# Mutational analysis of an antibody Fv against a BON domain-containing protein

The target is a BON domain-containing protein from Actinomycetes, and the sequence used may represent a single domain of it. The site combines one face of a helix with neighbouring strands and loops, presenting hydrophobic side chains, charged groups and exposed backbone.

Target sequence: MPEATYQVRVSGVIPDELLAELHDLTVSVEPPETVLHGSLPDQSAVVGLISRIHGLGLRLIEVRRLPAPEGPGGF

Starting Fv: VH: QVQLVQSGAEVKKPGSSVKVSCKASGGTDGFYIVSWVRQAPGQGLEYLGEVLEVSGTANYNKKFKGRVTITADKSTSTAYMELSSLRSEDTAVYYCARELLFYDEGGESPGYWGQGTMVTVSS VL: DVVMTQSPLSLPVTLGQPASISCRSSQSVTGSGGKHYLNWFQQRPGQSPRRLIYKASTRASGVPDRFSGSGSGTDFTLKISRVEAEDVGVYYCMQGLETPPTFGQGTKLEIK

Predicted structure:
């Protein structure tokens, strides 16, 4: 599974300990949700992330794989 | 095309435990959540908790935390719900529901329900 | 917990006539990006629930187009444009934004 961009929606607040491990992801806190956005290298990384979130007692609302960005164009 | 088949009806005494299984046939590609919901006779629906199949990690409704254990066996596509310290008010039909966590953009997030398992708690 | 209140609780309807069910939440179930985490389920007599509507207005696969959902924030509506005999059952709304997910008390639809 190649590197791709993901969006993960979570009900609740992600602890600082896990946030420190998410340095490659953009974190948006919009209570009662937290939204994680960014690139993950493979399926094992996706499984690891969502498993840690869920194992902390946070509810996974949605996991999306986002389309690859288009190349330069539309100028 | 996905079917969820639950284990058969059970009659239990107060203070005992019950374990209900929920086996999925089909739909092995992707990330699934299995939720457990109960319905007492003539009553509405009540959420117990959910398990992330790929990891086996579970979350619980606080109302049932301490009495409910929800697990999954990814290799058999089977989820389990165990309720302990049973009381008469636990008499209900217990349902599993399986949902695909939305993995690709634009796709539908289908949800499937098992046929229900009647659990009767009586002396 | 978010309380979901349905109205009416009993809904006798003449075949071919429209039906409307209201669901009100004790707090907003509209999340970031304007997503409405509101579901409608149908439970026919003796059967498991099935999802009719998710995200407030999107019909699940295989659900006839006579079913429609609308609403935002705290107020949601399920409509059946022309009730058929197979529509008999109990209808539940459910919010999926706050933990735990919670259901309305149900609306029993009957043919009179």

All structures and outcomes described here are computed predictions, and none has been tested experimentally. Binder residues carry the prefix HC (heavy chain) or LC (light chain), while unprefixed residues belong to the target. Numbering is sequential along each chain. Each mutant is compared with the reference, the best design up to that point.

In the starting complex, CDR-H1 and CDR-H2 cover the helix around Val47, Ile50 and His54. CDR-H3 pairs with the strand backbone at Val63 and Arg65, and the light chain meets a largely polar surface that includes Arg9, Glu33 and Arg59.

## 1. HC G106N

HC Gly106, in CDR-H3, only grazes Arg64. Replacing it with asparagine is expected to leave affinity about the same, so the starting design remains the reference. The asparagine finds no stable partner, although HC Tyr103 gains contact with Glu62. The position appears to have room for this side chain without making use of it.

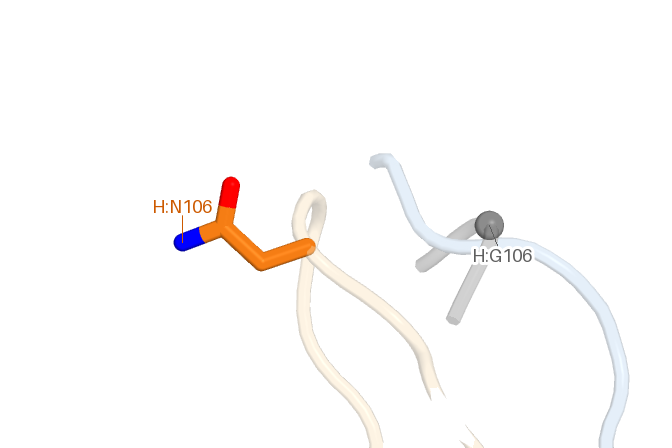
HC G106N, with the old binder laid onto the new pose and no target residue near enough to draw; close-ups show old side chains in gray, new ones in orange and target residues in blue. Here and below, any dashes link polar atoms that lie close in one sampled model; the discussion ignores those that don't recur across predictions.

## 2. LC E98R

This mutation reverses the charge of LC Glu98, a CDR-L3 residue resting against Pro32. It is expected to enhance affinity, and the mutant becomes the reference. Arginine keeps the Pro32 contact. Elsewhere, LC Thr99 gains a hydrogen bond to Ser11 and HC Glu105 a salt bridge to Arg64, while LC Ser32 loses its hydrogen bond to Glu30. Because Glu30 and Glu33 flank Pro32, a positive charge may suit this region better, though the arginine forms no salt bridge itself.

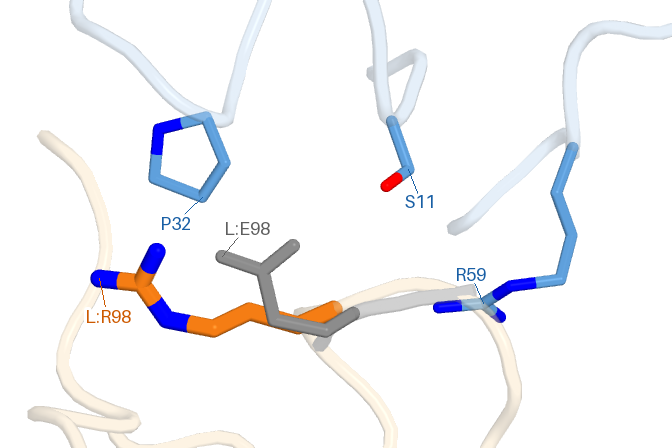
LC E98R with target Ser11, Pro32 and Arg59.

## 3. HC D104N

HC Asp104 of CDR-H3, which forms a salt bridge with Arg65, is exchanged for its neutral amide. Reduced affinity is expected, and the mutation is set aside. Asparagine makes only marginal contact with Arg65, and the adjacent HC Glu105 no longer packs against Leu66. Since the two side chains are nearly equal in size, the missing charge is the likely cause.

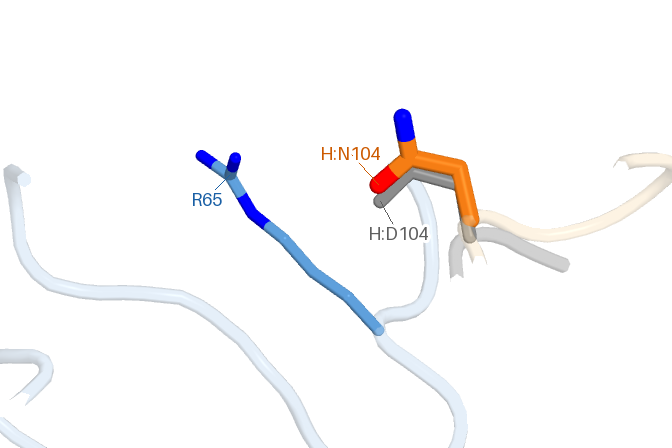
HC D104N with target Arg65.

## 4. HC L101W

Tryptophan replaces HC Leu101, a CDR-H3 residue that lies against Leu60, Glu62 and Val63 and shares a backbone hydrogen bond with Val63. The change is expected to reduce affinity, so leucine stays. Tryptophan contacts Ile61 and Glu62 instead, and both the Val63 bond and the backbone bond between HC Glu105 and Arg65 disappear. The bulky ring probably disturbs the pairing of the loop with the strand.

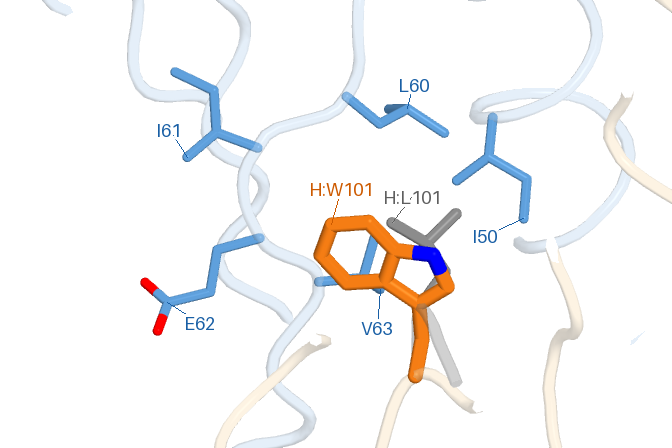
HC L101W with target Ile50, Leu60, Ile61, Glu62 and Val63.

## 5. HC V54N + S55R + F102D

In CDR-H2, HC Val54 touches Val47 and HC Ser55 touches Ser51; in CDR-H3, HC Phe102 spans Tyr6, Val63, Arg64 and Arg65. Mutating all three has little effect on predicted affinity, and the reference stands. HC Asn54 still meets Val47, HC Arg55 reaches both Val47 and Ser51, and HC Asp102 merely brushes Val63. Gains on the helix may offset losses on the strands, but the individual effects cannot be separated.

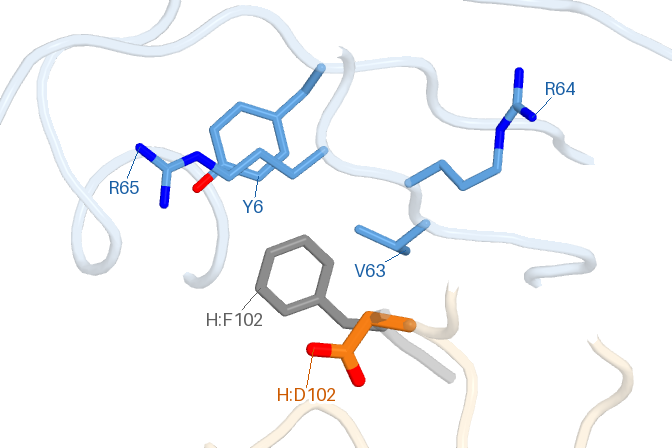
HC F102D with target Tyr6, Val63, Arg64 and Arg65.

## 6. LC K55N

LC Lys55 in CDR-L2 forms a salt bridge with Glu62 but also lies near the like charge of Arg64. With asparagine here, expected affinity is essentially unchanged, and lysine is retained. The new residue has no persistent target contact, while LC Lys35 takes up a salt bridge with Glu62. That replacement, together with relief of the repulsion, plausibly balances the loss.

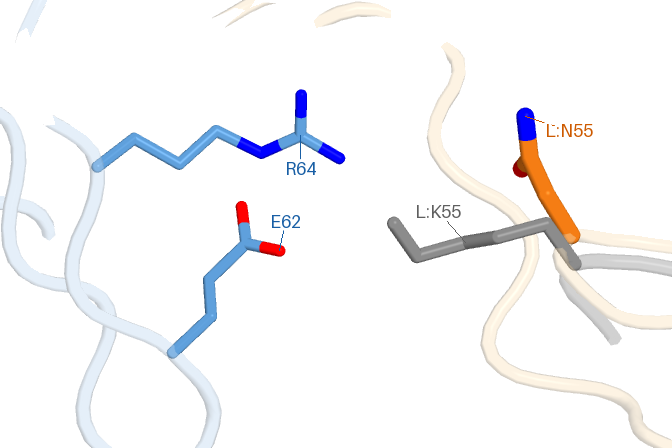
LC K55N with target Glu62 and Arg64.

## 7. HC L52N

HC Leu52 of CDR-H2, seated on Ile50 and His54 of the helix, becomes asparagine. This is expected to reduce affinity greatly, and the mutant is discarded. Asparagine only skims Ile50, Ser51 and His54, and both HC Thr57 and HC Asn59 lose a hydrogen bond to His54. Leucine seems to supply hydrophobic packing that also holds its polar neighbours in place, which an amide of similar size does not reproduce.

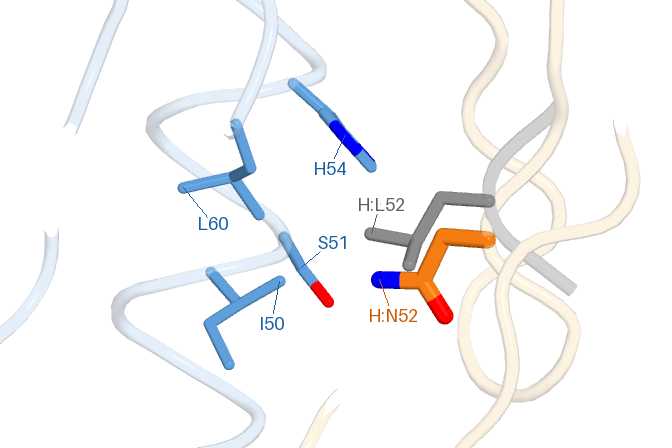
HC L52N with target Ile50, Ser51, His54 and Leu60.

## 8. HC E105R

HC Glu105 in CDR-H3 contacts Arg64, Leu66 and Pro67, with a salt bridge to Arg64 and a backbone hydrogen bond to Arg65. Reversing its charge leaves predicted affinity roughly level, and the reference is kept. Arginine lies elsewhere on the target, near Arg59, hydrogen bonding to the backbones of Leu60 and Ile61 and packing against Ile61. The model thus suggests a different arrangement whose new bonds may compensate for the old ones.

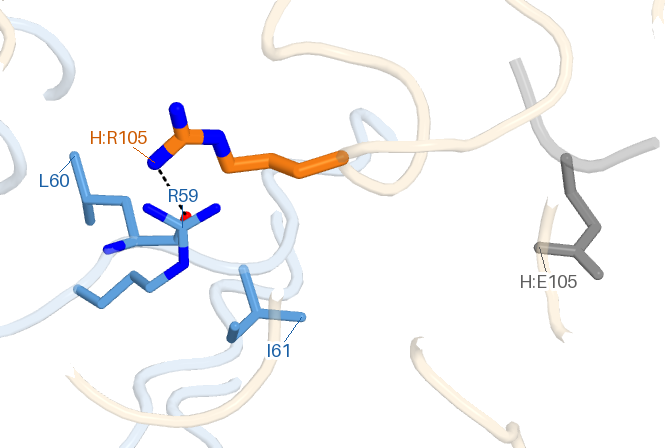
HC E105R, with the old binder laid onto the new pose, beside target Arg59, Leu60 and Ile61.

## 9. HC F31L + HC L52N + LC G96Y

HC Phe31 of CDR-H1 contacts Gln43, Val47 and Ile50, HC Leu52 contacts Ile50 and His54, and LC Gly96 of CDR-L3 bonds to Arg59 through its backbone. A large reduction in affinity is expected for the triple mutant, which is not carried forward. HC Leu31 loses Ile50, and HC Asn52 again scarcely engages the helix. LC Tyr96 keeps the backbone bond and adds contacts with Ile61, Gly73 and Gly74. Given its effect alone, HC L52N could account for the result; the contributions of the other two mutations remain unresolved.

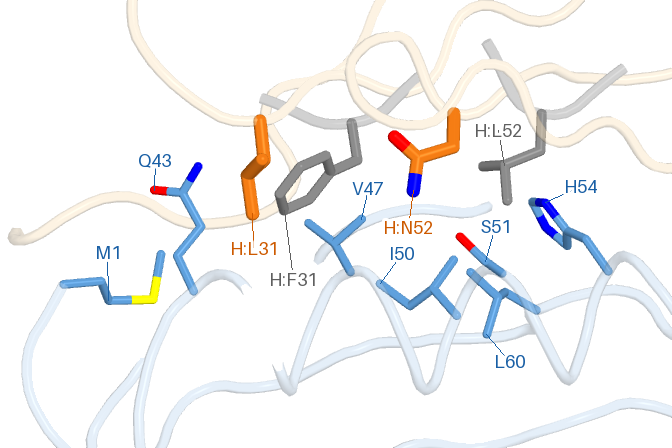
HC F31L + L52N with target residues including Gln43, Val47, Ile50, Ser51 and His54.

## 10. HC Y103F

This mutation removes the hydroxyl of HC Tyr103, a CDR-H3 residue that hydrogen bonds to Glu62, lies against Arg64 and pairs with the backbones of Val63 and Arg65. No appreciable change in affinity is expected, and tyrosine remains. Phenylalanine has only faint contacts with Val63, Arg64 and Arg65, while HC Glu50 gains a salt bridge to Arg59. The contacts do not readily explain why this loosening costs so little.

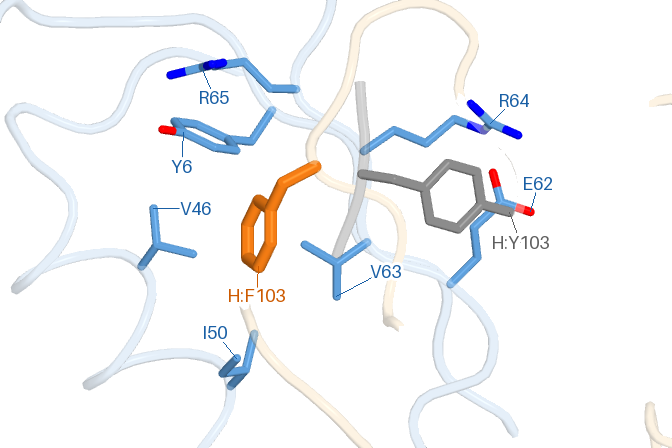
HC Y103F with target residues including Glu62, Val63, Arg64 and Arg65.

## 11. LC L97W

LC Leu97 in CDR-L3 rests on Pro32 and Glu33, and its backbone bonds to Ser11. Enlarging it to tryptophan is expected to reduce affinity sharply, so the reference is unchanged. Tryptophan preserves these contacts and adds Ile61, but LC Thr99 loses its hydrogen bond to Ser11 and HC Tyr103 its backbone bond to Arg65. Accommodating the ring may strain the wider interface, although the contacts only partly explain so large an effect.

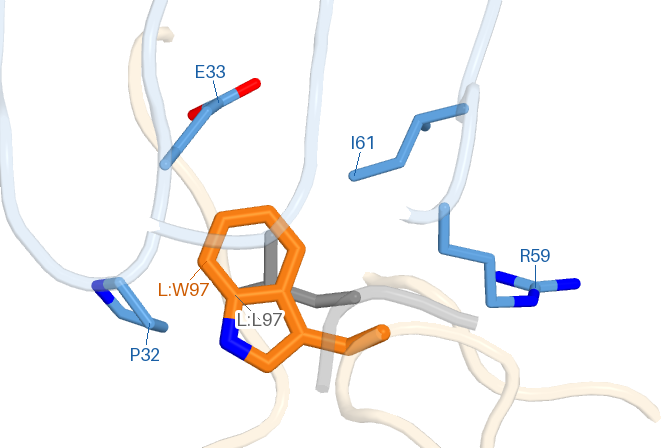
LC L97W with target Pro32, Glu33, Arg59 and Ile61.

## 12. HC F31I

Isoleucine replaces HC Phe31, whose ring touches Gln43, Val47 and Ile50. The mutation is expected to enhance affinity and joins LC E98R in the reference. Isoleucine contacts only Ile50. In the light chain, LC Tyr37 gains packing against Glu33, while LC Ser32 loses hydrogen bonds to Arg9 and Glu33. A compact, branched side chain may fit the helix more comfortably, but the contacts offer no clear explanation.

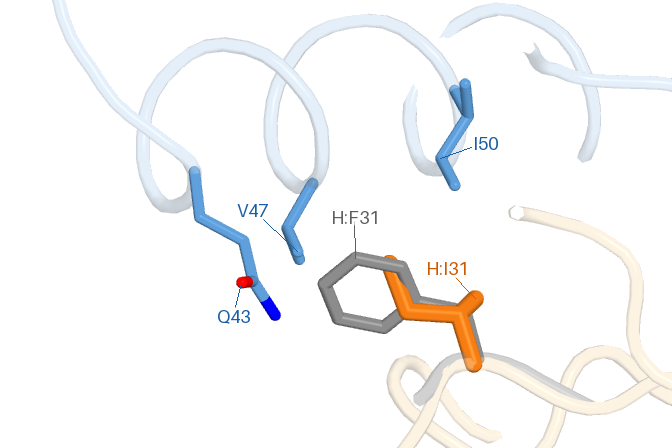
HC F31I with target Gln43, Val47 and Ile50.

## 13. HC F102L + LC K35I + LC T99N

In this reference, HC Phe102 contacts Tyr6, Gln43, Val63, Arg64 and Arg65. LC Lys35 of CDR-L1 touches Arg9 and lies near Arg64, and LC Thr99 of CDR-L3 hydrogen bonds to Ser11 and Arg59. Together the three mutations are expected to enhance affinity, and all are carried forward.

HC Leu102 retains Tyr6 and Val63, LC Ile35 hardly reaches Arg9, and LC Asn99 keeps both hydrogen bonds while adding one to the Ser11 backbone. Reduced repulsion from the arginines, the added bond and a more compact hydrophobic side chain may each contribute, but no mutant isolates them.

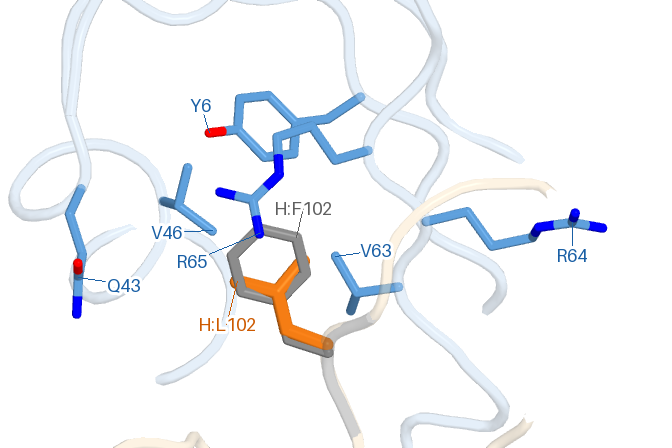
HC F102L with target Tyr6, Gln43, Val46, Val63, Arg64 and Arg65.

## 14. LC G33E

LC Gly33 of CDR-L1, in glancing contact with Glu30, becomes glutamate. Predicted affinity is about the same, and the mutation is not adopted. The glutamate forms a salt bridge with Arg9, but the neighbouring LC Ser32 loses its backbone hydrogen bond to that residue. One polar interaction appears to be traded for another.

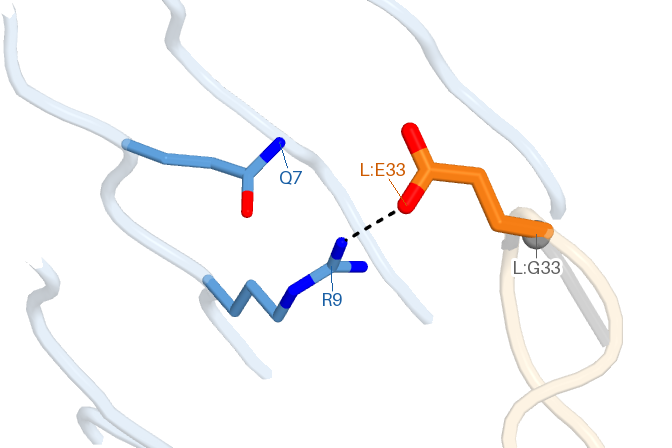
LC G33E with target Gln7 and Arg9.

## 15. LC T58N

LC Thr58 lies in CDR-L2 and has no sustained contact with the target. Substituting asparagine is expected to be neutral for affinity, and the reference holds. The new side chain also finds no partner, consistent with a position outside the interface.

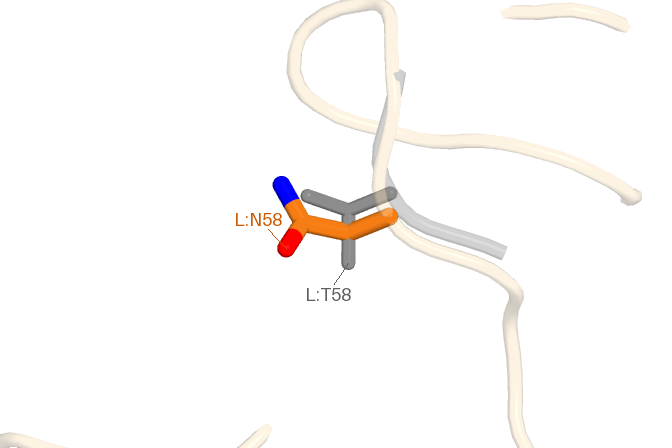
LC T58N, with no target residue close enough to be drawn.

## 16. HC E50D

HC Glu50 of CDR-H2 hydrogen bonds to His54 and lies against Arg59. Shortening it to aspartate makes little difference to expected affinity, and glutamate is kept. Aspartate maintains the His54 bond but loses Arg59, and LC Leu97 and LC Asn99 give up some contacts. The retained charge and hydrogen bond may be sufficient here.

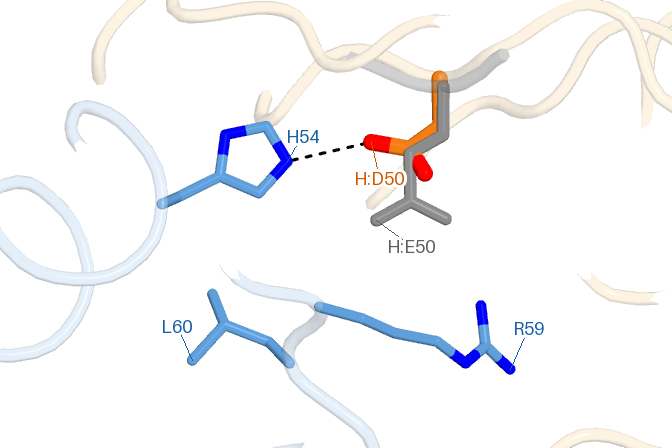
HC E50D with target His54, Arg59 and Leu60.

## The resulting design and the target's preferences

The best design is mutant 13, which carries HC F31I + F102L and LC K35I + E98R + T99N. These mutations together are expected to enhance affinity greatly over the starting Fv, and the interface is predicted with confidence.

Final Fv: VH: QVQLVQSGAEVKKPGSSVKVSCKASGGTDGIYIVSWVRQAPGQGLEYLGEVLEVSGTANYNKKFKGRVTITADKSTSTAYMELSSLRSEDTAVYYCARELLLYDEGGESPGYWGQGTMVTVSS VL: DVVMTQSPLSLPVTLGQPASISCRSSQSVTGSGGIHYLNWFQQRPGQSPRRLIYKASTRASGVPDRFSGSGSGTDFTLKISRVEAEDVGVYYCMQGLRNPPTFGQGTKLEIK

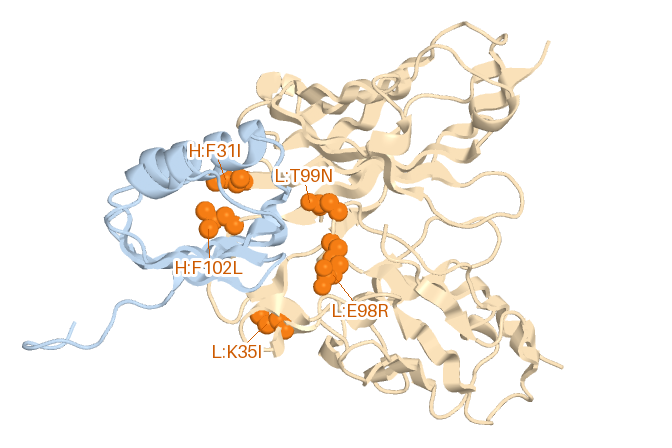
The whole final complex, with the target in pale blue, the binder in pale orange and side chains that differ from the start as orange spheres.

The predictions favor medium-sized aliphatic side chains at the main packing positions: HC Ile31 and HC Leu52 on the helix around Ile50, HC Leu101 against Leu60 and Val63, and LC Leu97 against Pro32 and Glu33. Around these, the favored design has CDR-H2 hydrogen bonds to His54, CDR-H3 backbone pairing with Val63 and Arg65, and CDR-L3 hydrogen bonds to Ser11 and Arg59.

The predicted charge preferences are local, with an acid at HC 104 facing Arg65 and arginine preferred to glutamate at LC 98. Leucine at HC 102, isoleucine at LC 35 and asparagine at LC 99 are supported only as a set. The predictions argue against asparagine at HC 52 or HC 104 and against tryptophan at HC 101 or LC 97. Overall, they favor side chains that fit the existing interface, since an extra contact or salt bridge does not by itself ensure higher predicted affinity.